# Nanobody variants against a gamma-glutamylcyclotransferase AIG2-like protein

The target is a gamma-glutamylcyclotransferase AIG2-like domain-containing protein from Candidatus Roizmanbacteria.

Target sequence: MIQYSMDPALKKVVFTFGTLYEPRITKALLGELPEYFDAELVGFSIYRGGPDQLPDKVKQDIIAHRGSLGGLTYHFAKPDDSENVITGRAWMITDLQEKILDAWERYPAWYQKQDVEVQDKQGHLKKAFVYTQDGDGDLVDLAVFERVPGGVQEYISEAKRVREDVLNHI

Starting nanobody, numbered sequentially along the chain: QVQLVESGGGLVQPGGSLRLSCAASRSLSDIIYVGWYRQAPGKERESVASHTRSRDPLYADSVKGRFTISRDNAKNTVYLQMNSLKPEDTAVYYCTTLARGSASYSWGQGTQVTVSS

The predicted pose of the binder on its target:
């Protein structure tokens, strides 16, 4: 029996709720679809940010790629005083997959990591991390939150590019 | 940040009942999640019952129909009513909560439940 059970203590768990909730994008980014479970992150809300909070290097990279910052928005999770619950997926990932995710999220220049506990369908609290920001943004109404704005295919193409870049620089 | 004290454990025969209490140091109106966990010797800690505000309670399959989570806001206390107890329910039972605005869960010290004839 091949044991993918690489010791569970060696795998990290990442909680995703936006574009990486979508398995087609996550698979394109990580090369294979990790084991996952549906999960909820209690006590966090989703915020929307715009260009004003971007670090200068991130601004420059986006302008070089897209030509401008016009219309740019992005989402991030942050703990707050609400009773919100973010629904998402918890993915069991390897160290290499975490490096690829770090590149995707531009960690640590833009997004940060926060250790959290997520609740699975059986009510168990499981240790995970989530990419967050501590910046300002507009609170998103979870009832109308769109996980993959603009369509899946554009993100698949970008995911493959990011993955190749990481693998070529190891 | 939230202090939790469990009580109500003890020795009980199979088929018996116990009610566990979890006294919180903050108003339950500030608490968005409550949960009961248990840990038997040599086993991992497992969820028994939990309740996120504005949702139905969740129960482990092994306790559904026998255990009930509830709360009394006037006493700042969360309860676990345990009926039809079995030897496999023997464990230390822990209360956990998540307060509004916190990213970290608080845990009590645990109370021993022993089901034995």
């Amino acid at each position: 029996m091949i044991q993918y059970s690489m010791d569970p203590a060696l795998k990290k768990v990442v909680f995703t709720f936006g574009t990486l909730y979508e398995p087609r994008i996550t698979k394109a980014l990580l090369g294979e679809l990790p084991e996952y479970f549906d999960a909820e992150l209690v006590g966090f809300s989703i915020y929307r940010g715009g260009p004003d909070q971007l670090p200068d290097k991130v601004k420059q990279d986006i302008i070089a790629h897209r030509g401008s910052l016009g219309g740019l928005t992005y989402h991030f999770a942050k703990p707050d005083d609400s009773e919100n619950v973010i629904t998402g997926r918890a993915w069991m990932i390897t160290d290499l997959q975490e490096k690829i995710l770090d590149a995707w999220e531009r960690y640590p220049a833009w997004y940060q990591k926060q250790d959290v506990e997520v609740q699975d369908k059986q009510g168990h609290l499981k240790k995970a991390f989530v990419y967050t920001q501590d910046g300002d943004g507009d609170l998103v109404d979870l009832a109308v939150f769109e996980r993959v704005p603009g369509g899946v295919q554009e993100y698949i193409s970008e995911a493959k590019r990011v993955r190749e870049d990481v693998l070529n620089h190891i | 940040q939230v202090q939790l004290v469990e009580s109500g454990g003890g020795l009980v025969q199979p088929g018996g009942s116990l009610r566990l209490s979890c006294a919180a140091s903050r108003s339950l109106s500030d608490i968005i999640y409550v949960g009961w966990y248990r840990q038997a010797p040599g086993k991992e800690r497992e969820s028994v019952a939990s309740h996120t505000r504005s949702r139905d309670p969740l129960y482990a399959d092994s306790v559904k129909g026998r255990f009930t989570i509830s709360r009394d806001n006037a006493k700042n206390t969360v309860y676990l009513q345990m009926n039809s107890l079995k030897p496999e329910d023997t464990a230390v039972y822990y209360c956990t909560t998540l307060a509004r605005g916190s990213a970290s869960y608080s845990w009590g010290q645990g109370t021993q439940v022993t089901v034995s004839s």

All structures and binding outcomes here are predicted by computation, and none has been measured.

## 1. L98V

Introducing L98V into the binder sharply lowers its predicted affinity for the target. Leu98, in CDR3, lies against the target's Val42, and with valine the binder has no reliable placement. Valine is also hydrophobic, but it is shorter and branches next to the backbone, so it may not reach Val42 in the same way.

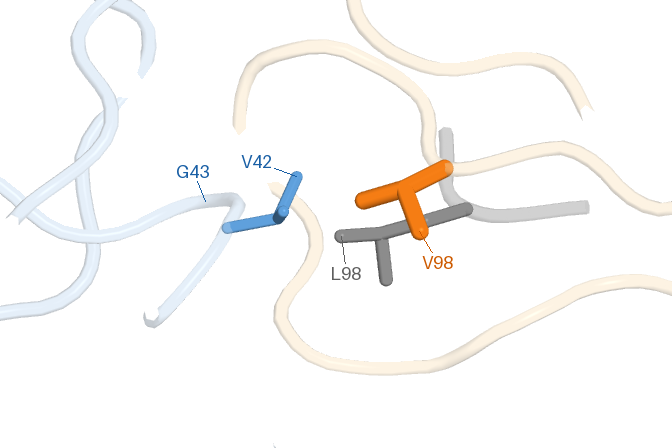
L98V beside target Val42 and Gly43, with the old side chain in gray, the new one in orange and target residues in blue. Dashes in these pictures mark polar contacts in a single prediction; a bond that most other predictions lack is treated as absent in the text.

## 2. L98I/R100T

Adding L98I/R100T to the binder should make binding much weaker. In CDR3, Leu98 covers target Val42, while Arg100 rests on target Asp81 and forms a salt bridge with Glu83. The variant's binding mode is uncertain. Isoleucine shares valine's early branch and threonine has no charge to offer the acidic loop, so either change could be responsible.

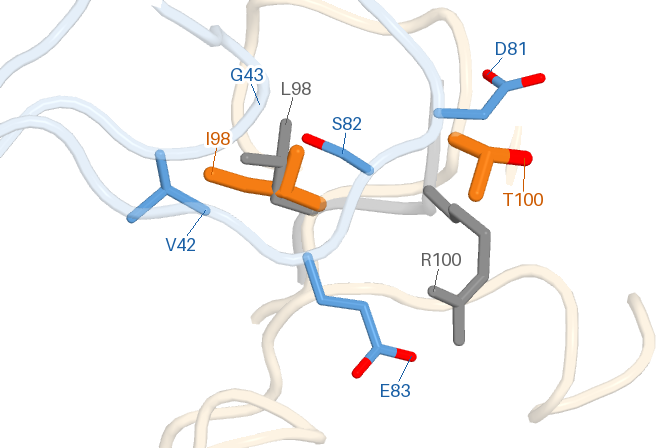
L98I/R100T with target Val42, Gly43, Asp81, Ser82 and Glu83.

## 3. A103V

The binder carrying A103V is predicted to outperform the running best. Ala103, in CDR3, touches only Phe44 of the target. Valine keeps that contact and also reaches Pro79 and Gln114, suggesting that its extra methyl groups fill a largely nonpolar space that alanine leaves open. A103V is carried forward.

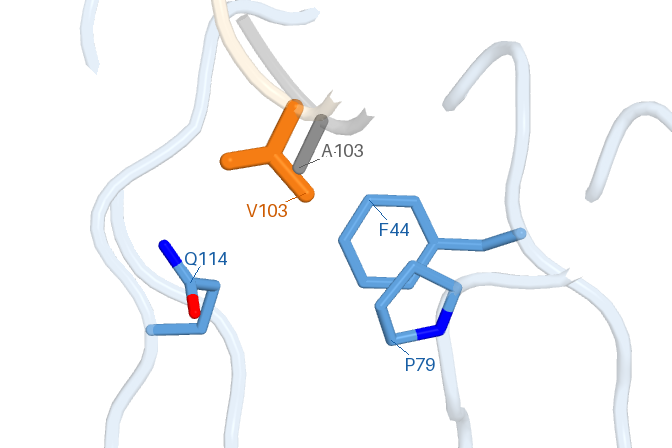
A103V with target Phe44, Pro79 and Gln114.

## 4. G101L/Y105R

With G101L/Y105R, modelled binding is greatly diminished. In the running best's CDR3, Gly101 only grazes target Asp80 and Asp81, while Tyr105 lies against target Glu117 and Leu125. Arginine might in principle pair with Glu117, but no dependable complex emerges. Losing the aromatic ring, losing glycine's flexibility, or both may be the cause.

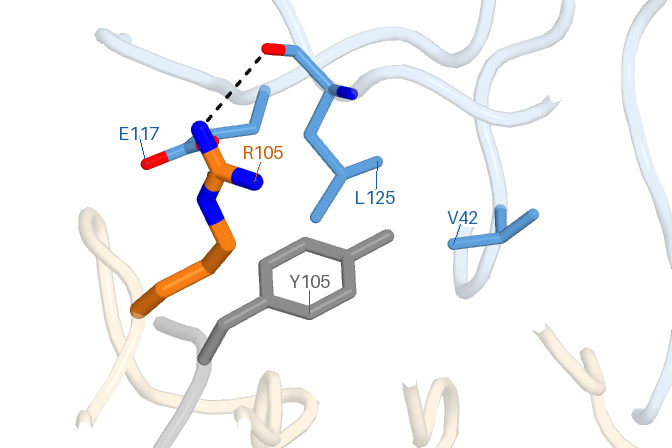
The Y105R change with target Val42, Glu117 and Leu125.

## 5. I32T/Y105E

Judged against the running best, the I32T/Y105E variant's predicted hold on the target is far looser. Thr32, in CDR1, still meets target Val42 as isoleucine does. Glu105 keeps the contact with target Leu125 and forms a salt bridge with Lys127, but it also brings a negative charge close to Glu117.

The interface shifts elsewhere too. The binder's Tyr33 gains contact with target Gln119 and a hydrogen bond to the Gly123 backbone, and its Ser54 bonds to the backbone of target Glu83. Meanwhile, binder Tyr37 loses its hydrogen bond to Gly123 and its packing against Leu125, and Leu98 leaves Val42. Charge repulsion and lost packing plausibly outweigh the gains, though neither change is tested alone.

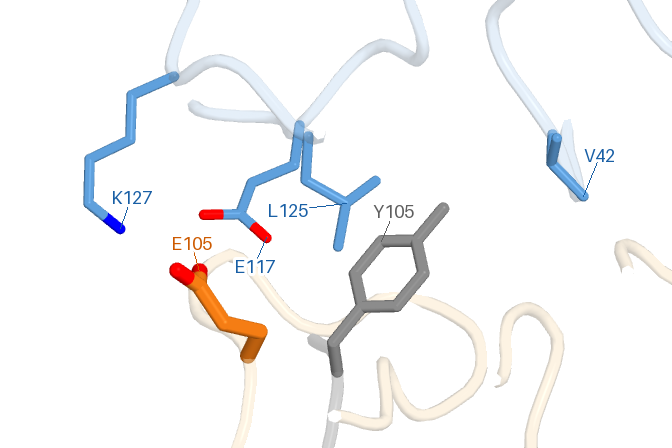
The Y105E change with target Val42, Glu117, Leu125 and Lys127.

## 6. Y105I

Introducing Y105I greatly lowers the computed affinity. Tyrosine spans target Glu117 and Leu125, whereas the isoleucine variant cannot be placed with confidence. Since this change comes alone, it suggests that being hydrophobic is not enough at position 105.

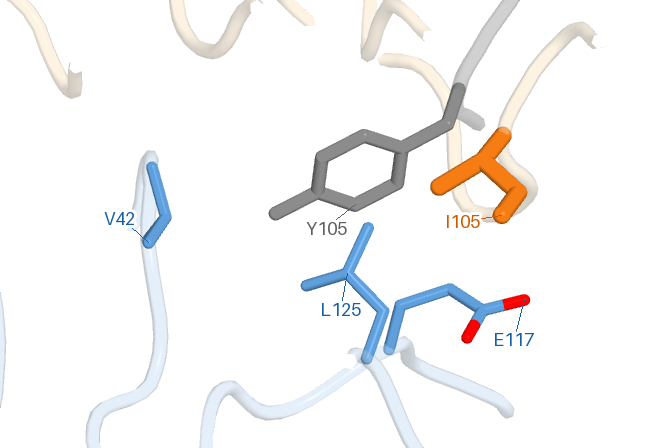
Y105I with target Val42, Glu117 and Leu125.

## 7. Y105V

Adding Y105V should make binding far weaker. Valine is smaller still than isoleucine, and the bound arrangement is again unresolved. Both branched side chains probably lack the reach and flat face that let tyrosine cover target Glu117 and Leu125.

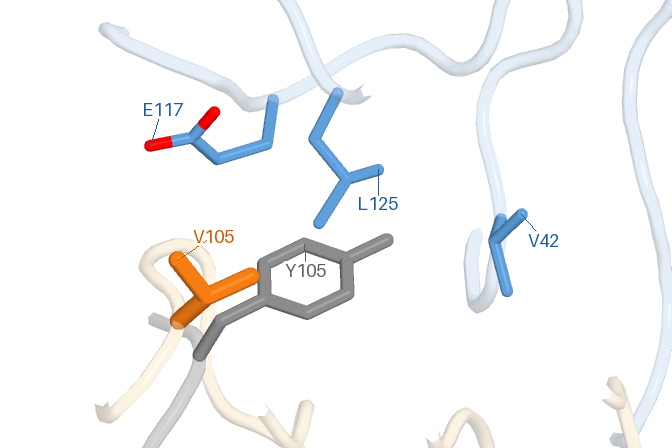
Y105V with target Val42, Glu117 and Leu125.

## 8. I32S/R100E

The binder carrying I32S/R100E is expected to underperform the running best by a wide margin. Ile32 sits against target Val42. Arg100 lies along target Asp81 and Glu83, with a hydrogen bond to the backbone of the former and a salt bridge to the latter. The variant has no trustworthy pose, but serine offers less nonpolar surface and glutamate would face like charges, so both changes may contribute.

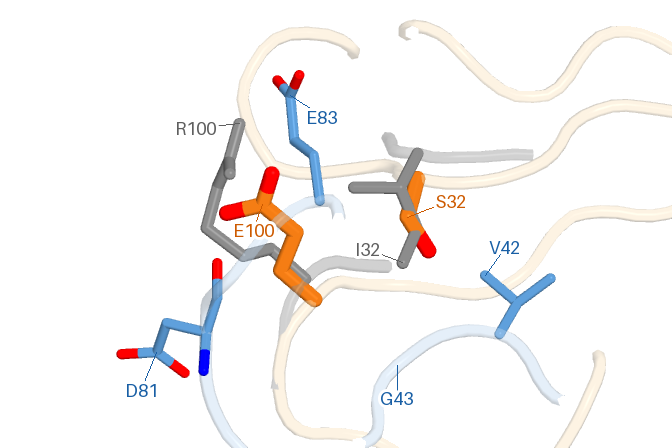
I32S/R100E with target Val42, Gly43, Asp81 and Glu83.

## 9. Y33H/S50I

Predicted binding is severely diminished by Y33H/S50I. Tyr33, in CDR1, contacts target Leu125, and Ser50, in CDR2, forms a hydrogen bond with target Gln119. How the variant would sit is unclear. Histidine has a smaller, more polar ring, and isoleucine adds bulk while giving up the hydroxyl. Their effects cannot be separated here.

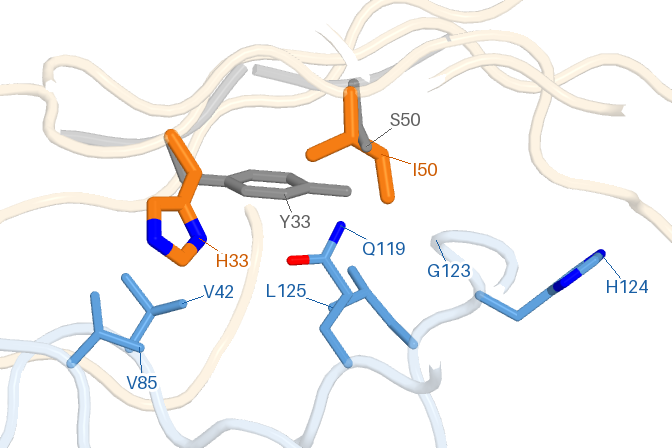
Y33H/S50I laid onto the earlier design's pose, with target Val42, Gln119, Gly123 and Leu125.

## 10. Y33T/R55W

Compared with the running best, Y33T/R55W has a much looser modelled hold on the target. It removes both the Tyr33 ring next to target Leu125 and the charge that lets Arg55, in CDR2, form a salt bridge with target Glu40. No convincing complex results, and either loss could explain that.

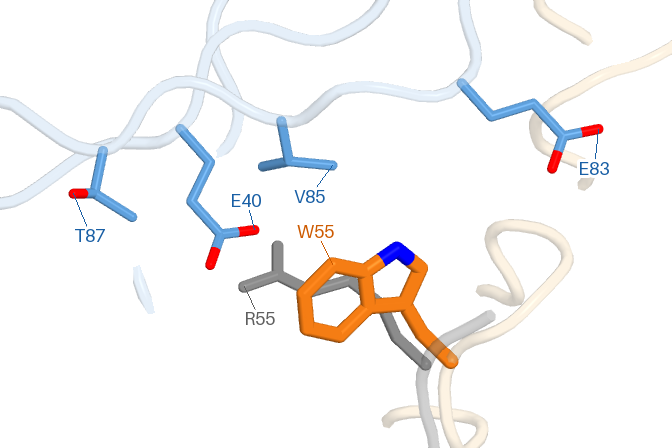
The R55W change with target Glu40, Glu83, Val85 and Thr87.

## 11. Y105F

Introducing Y105F leaves predicted affinity about where it is. Phenylalanine covers target Glu117 and Leu125 just as tyrosine does, and the binder's Tyr33 picks up a hydrogen bond to target Gln119. Set beside the isoleucine and valine results, this suggests that the ring matters and the hydroxyl is dispensable. The running best keeps Tyr105.

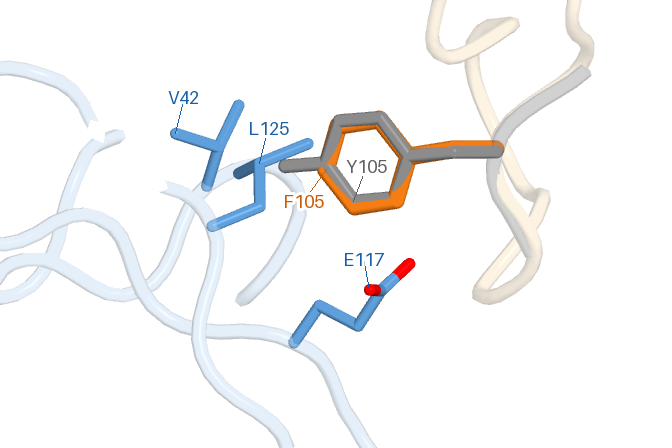
Y105F with target Val42, Glu117 and Leu125.

## 12. R55L/Y105W

Adding R55L/Y105W should weaken binding considerably. Leucine cannot replace the salt bridge from Arg55 to target Glu40, and tryptophan puts a larger ring where Tyr105 meets target Glu117 and Leu125. The variant's placement is unreliable. Tryptophan may be too big, but the lost charge could account for the result by itself.

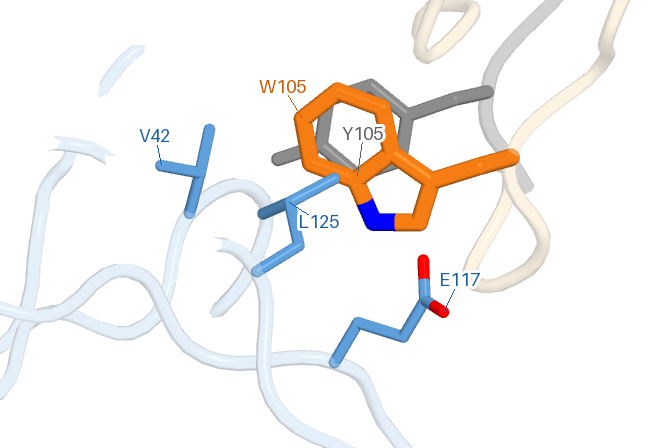
The Y105W change with target Val42, Glu117 and Leu125.

## 13. T52I/R53T

The binder carrying T52I/R53T is computed to outperform the running best. In CDR2, Thr52 only brushes target Val42, Val85 and Gln119, whereas isoleucine settles against both valines. Thr53 stays in contact with target Glu83 but gives up arginine's salt bridge, so that bridge appears unnecessary in this setting. Better nonpolar packing is a plausible source of the gain, although the changes are not tested separately. Both are carried forward.

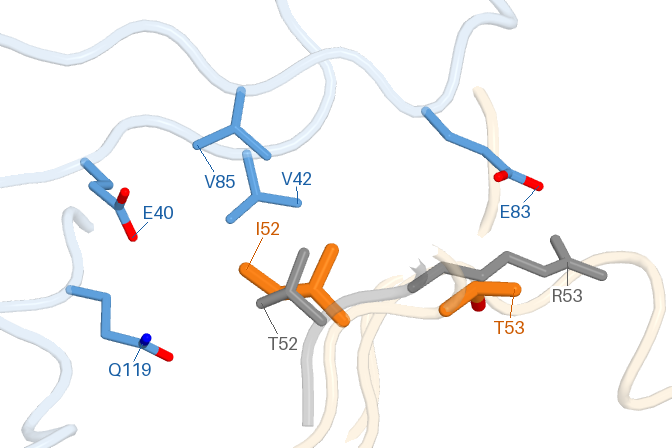
T52I/R53T with target Glu40, Val42, Glu83, Val85 and Gln119.

## 14. A99V

Modelled binding is essentially unaffected by A99V. Neither alanine nor valine at this CDR3 position makes a lasting contact with the target. Unlike at position 103, the added methyl groups seem to have no target surface to meet. Ala99 stays.

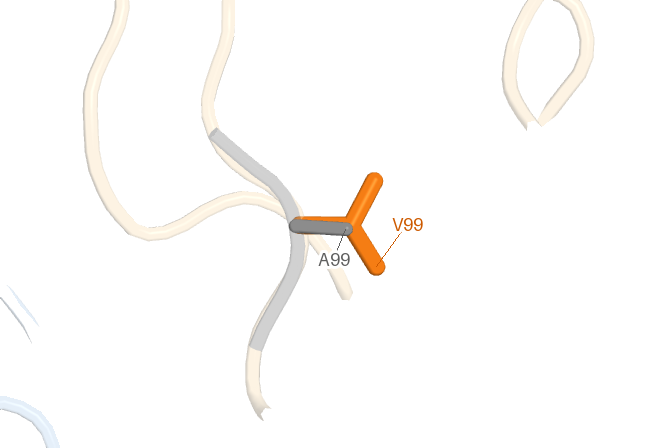
A99V, with no target residue close enough to be drawn.

## 15. T96V/S104E

Judged against the running best, the T96V/S104E variant's predicted hold is firmer. Both positions are in CDR3. Residue 96 only skims target Leu125 before and after, and residue 104 makes no stable target contact as either serine or glutamate. The contacts do not explain the gain, and neither change can be credited alone. Both are carried forward.

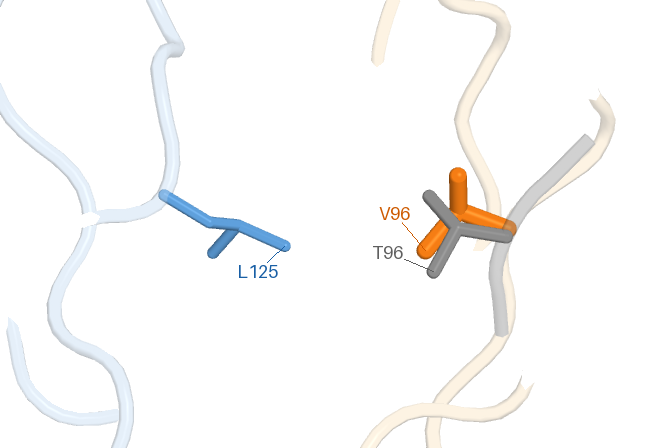
The T96V change with target Leu125.

## 16. Y33D/S50F

Introducing Y33D/S50F steeply lowers the expected affinity. In the running best, Tyr33 rests against target Leu125 and Ser50 now only grazes target Gln119. The variant yields no credible pose. Aspartate is a poor partner for leucine, and phenylalanine may crowd the space that serine occupies. Every replacement of Tyr33 has come with a second change, so its importance remains an inference.

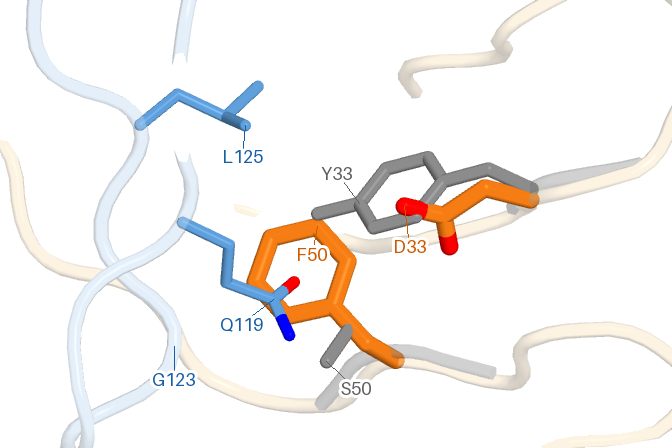
Y33D/S50F laid onto the earlier design's pose, with target Gln119, Gly123 and Leu125.

## 17. I52V

Adding I52V should make little difference to binding. In the running best, Ile52 contacts target Val42, and valine preserves that contact. Isoleucine's extra carbon therefore seems to add little. The running best keeps Ile52.

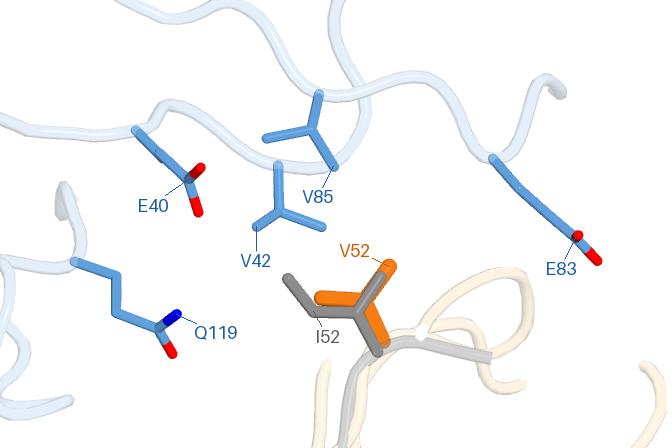
I52V with target Glu40, Val42, Glu83, Val85 and Gln119.

## Overall best design

The best design is variant 15, which carries T52I/R53T/T96V/A103V/S104E relative to the start. It is predicted to bind far better than the starting nanobody, and its interface is modelled with confidence.

Final sequence: QVQLVESGGGLVQPGGSLRLSCAASRSLSDIIYVGWYRQAPGKERESVASHITSRDPLYADSVKGRFTISRDNAKNTVYLQMNSLKPEDTAVYYCVTLARGSVEYSWGQGTQVTVSS

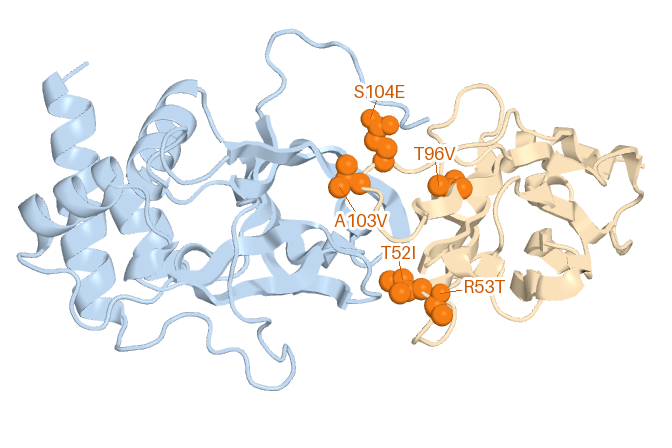
The whole final complex, with the target in pale blue, the binder in pale orange and side chains that differ from the start as orange spheres.

## What the predictions favor

The predictions favor nonpolar cover for target Val42, supplied by the binder's Ile32, Leu98 and Ile52. Position 52 accepts isoleucine or valine, while position 98 appears to need leucine's shape. At binder position 103, valine is preferred to alanine against target Phe44, Pro79 and Gln114.

Around target Leu125, aromatic rings are favored. Binder position 105 takes tyrosine or phenylalanine, and Tyr33 is best retained. The binder's framework residues Tyr37 and Ser47, never varied here, hydrogen-bond to the target's stretch from Gly123 to Leu125.

The target's acidic residues appear to suit positive partners, with binder Arg55 at Glu40 and Arg100 at Asp81 and Glu83. Position 53 can do without its arginine, at least alongside Ile52. Val96 and Glu104 are favored as a pair, for reasons the contacts do not reveal.

The clearest changes to avoid are valine at 98 and isoleucine or valine at 105. On weaker evidence, from paired changes only, the predictions also discourage acidic side chains at 100 or 105, polar ones at 32, bulky ones at 50, and replacing Tyr33, Arg55, Arg100 or Gly101.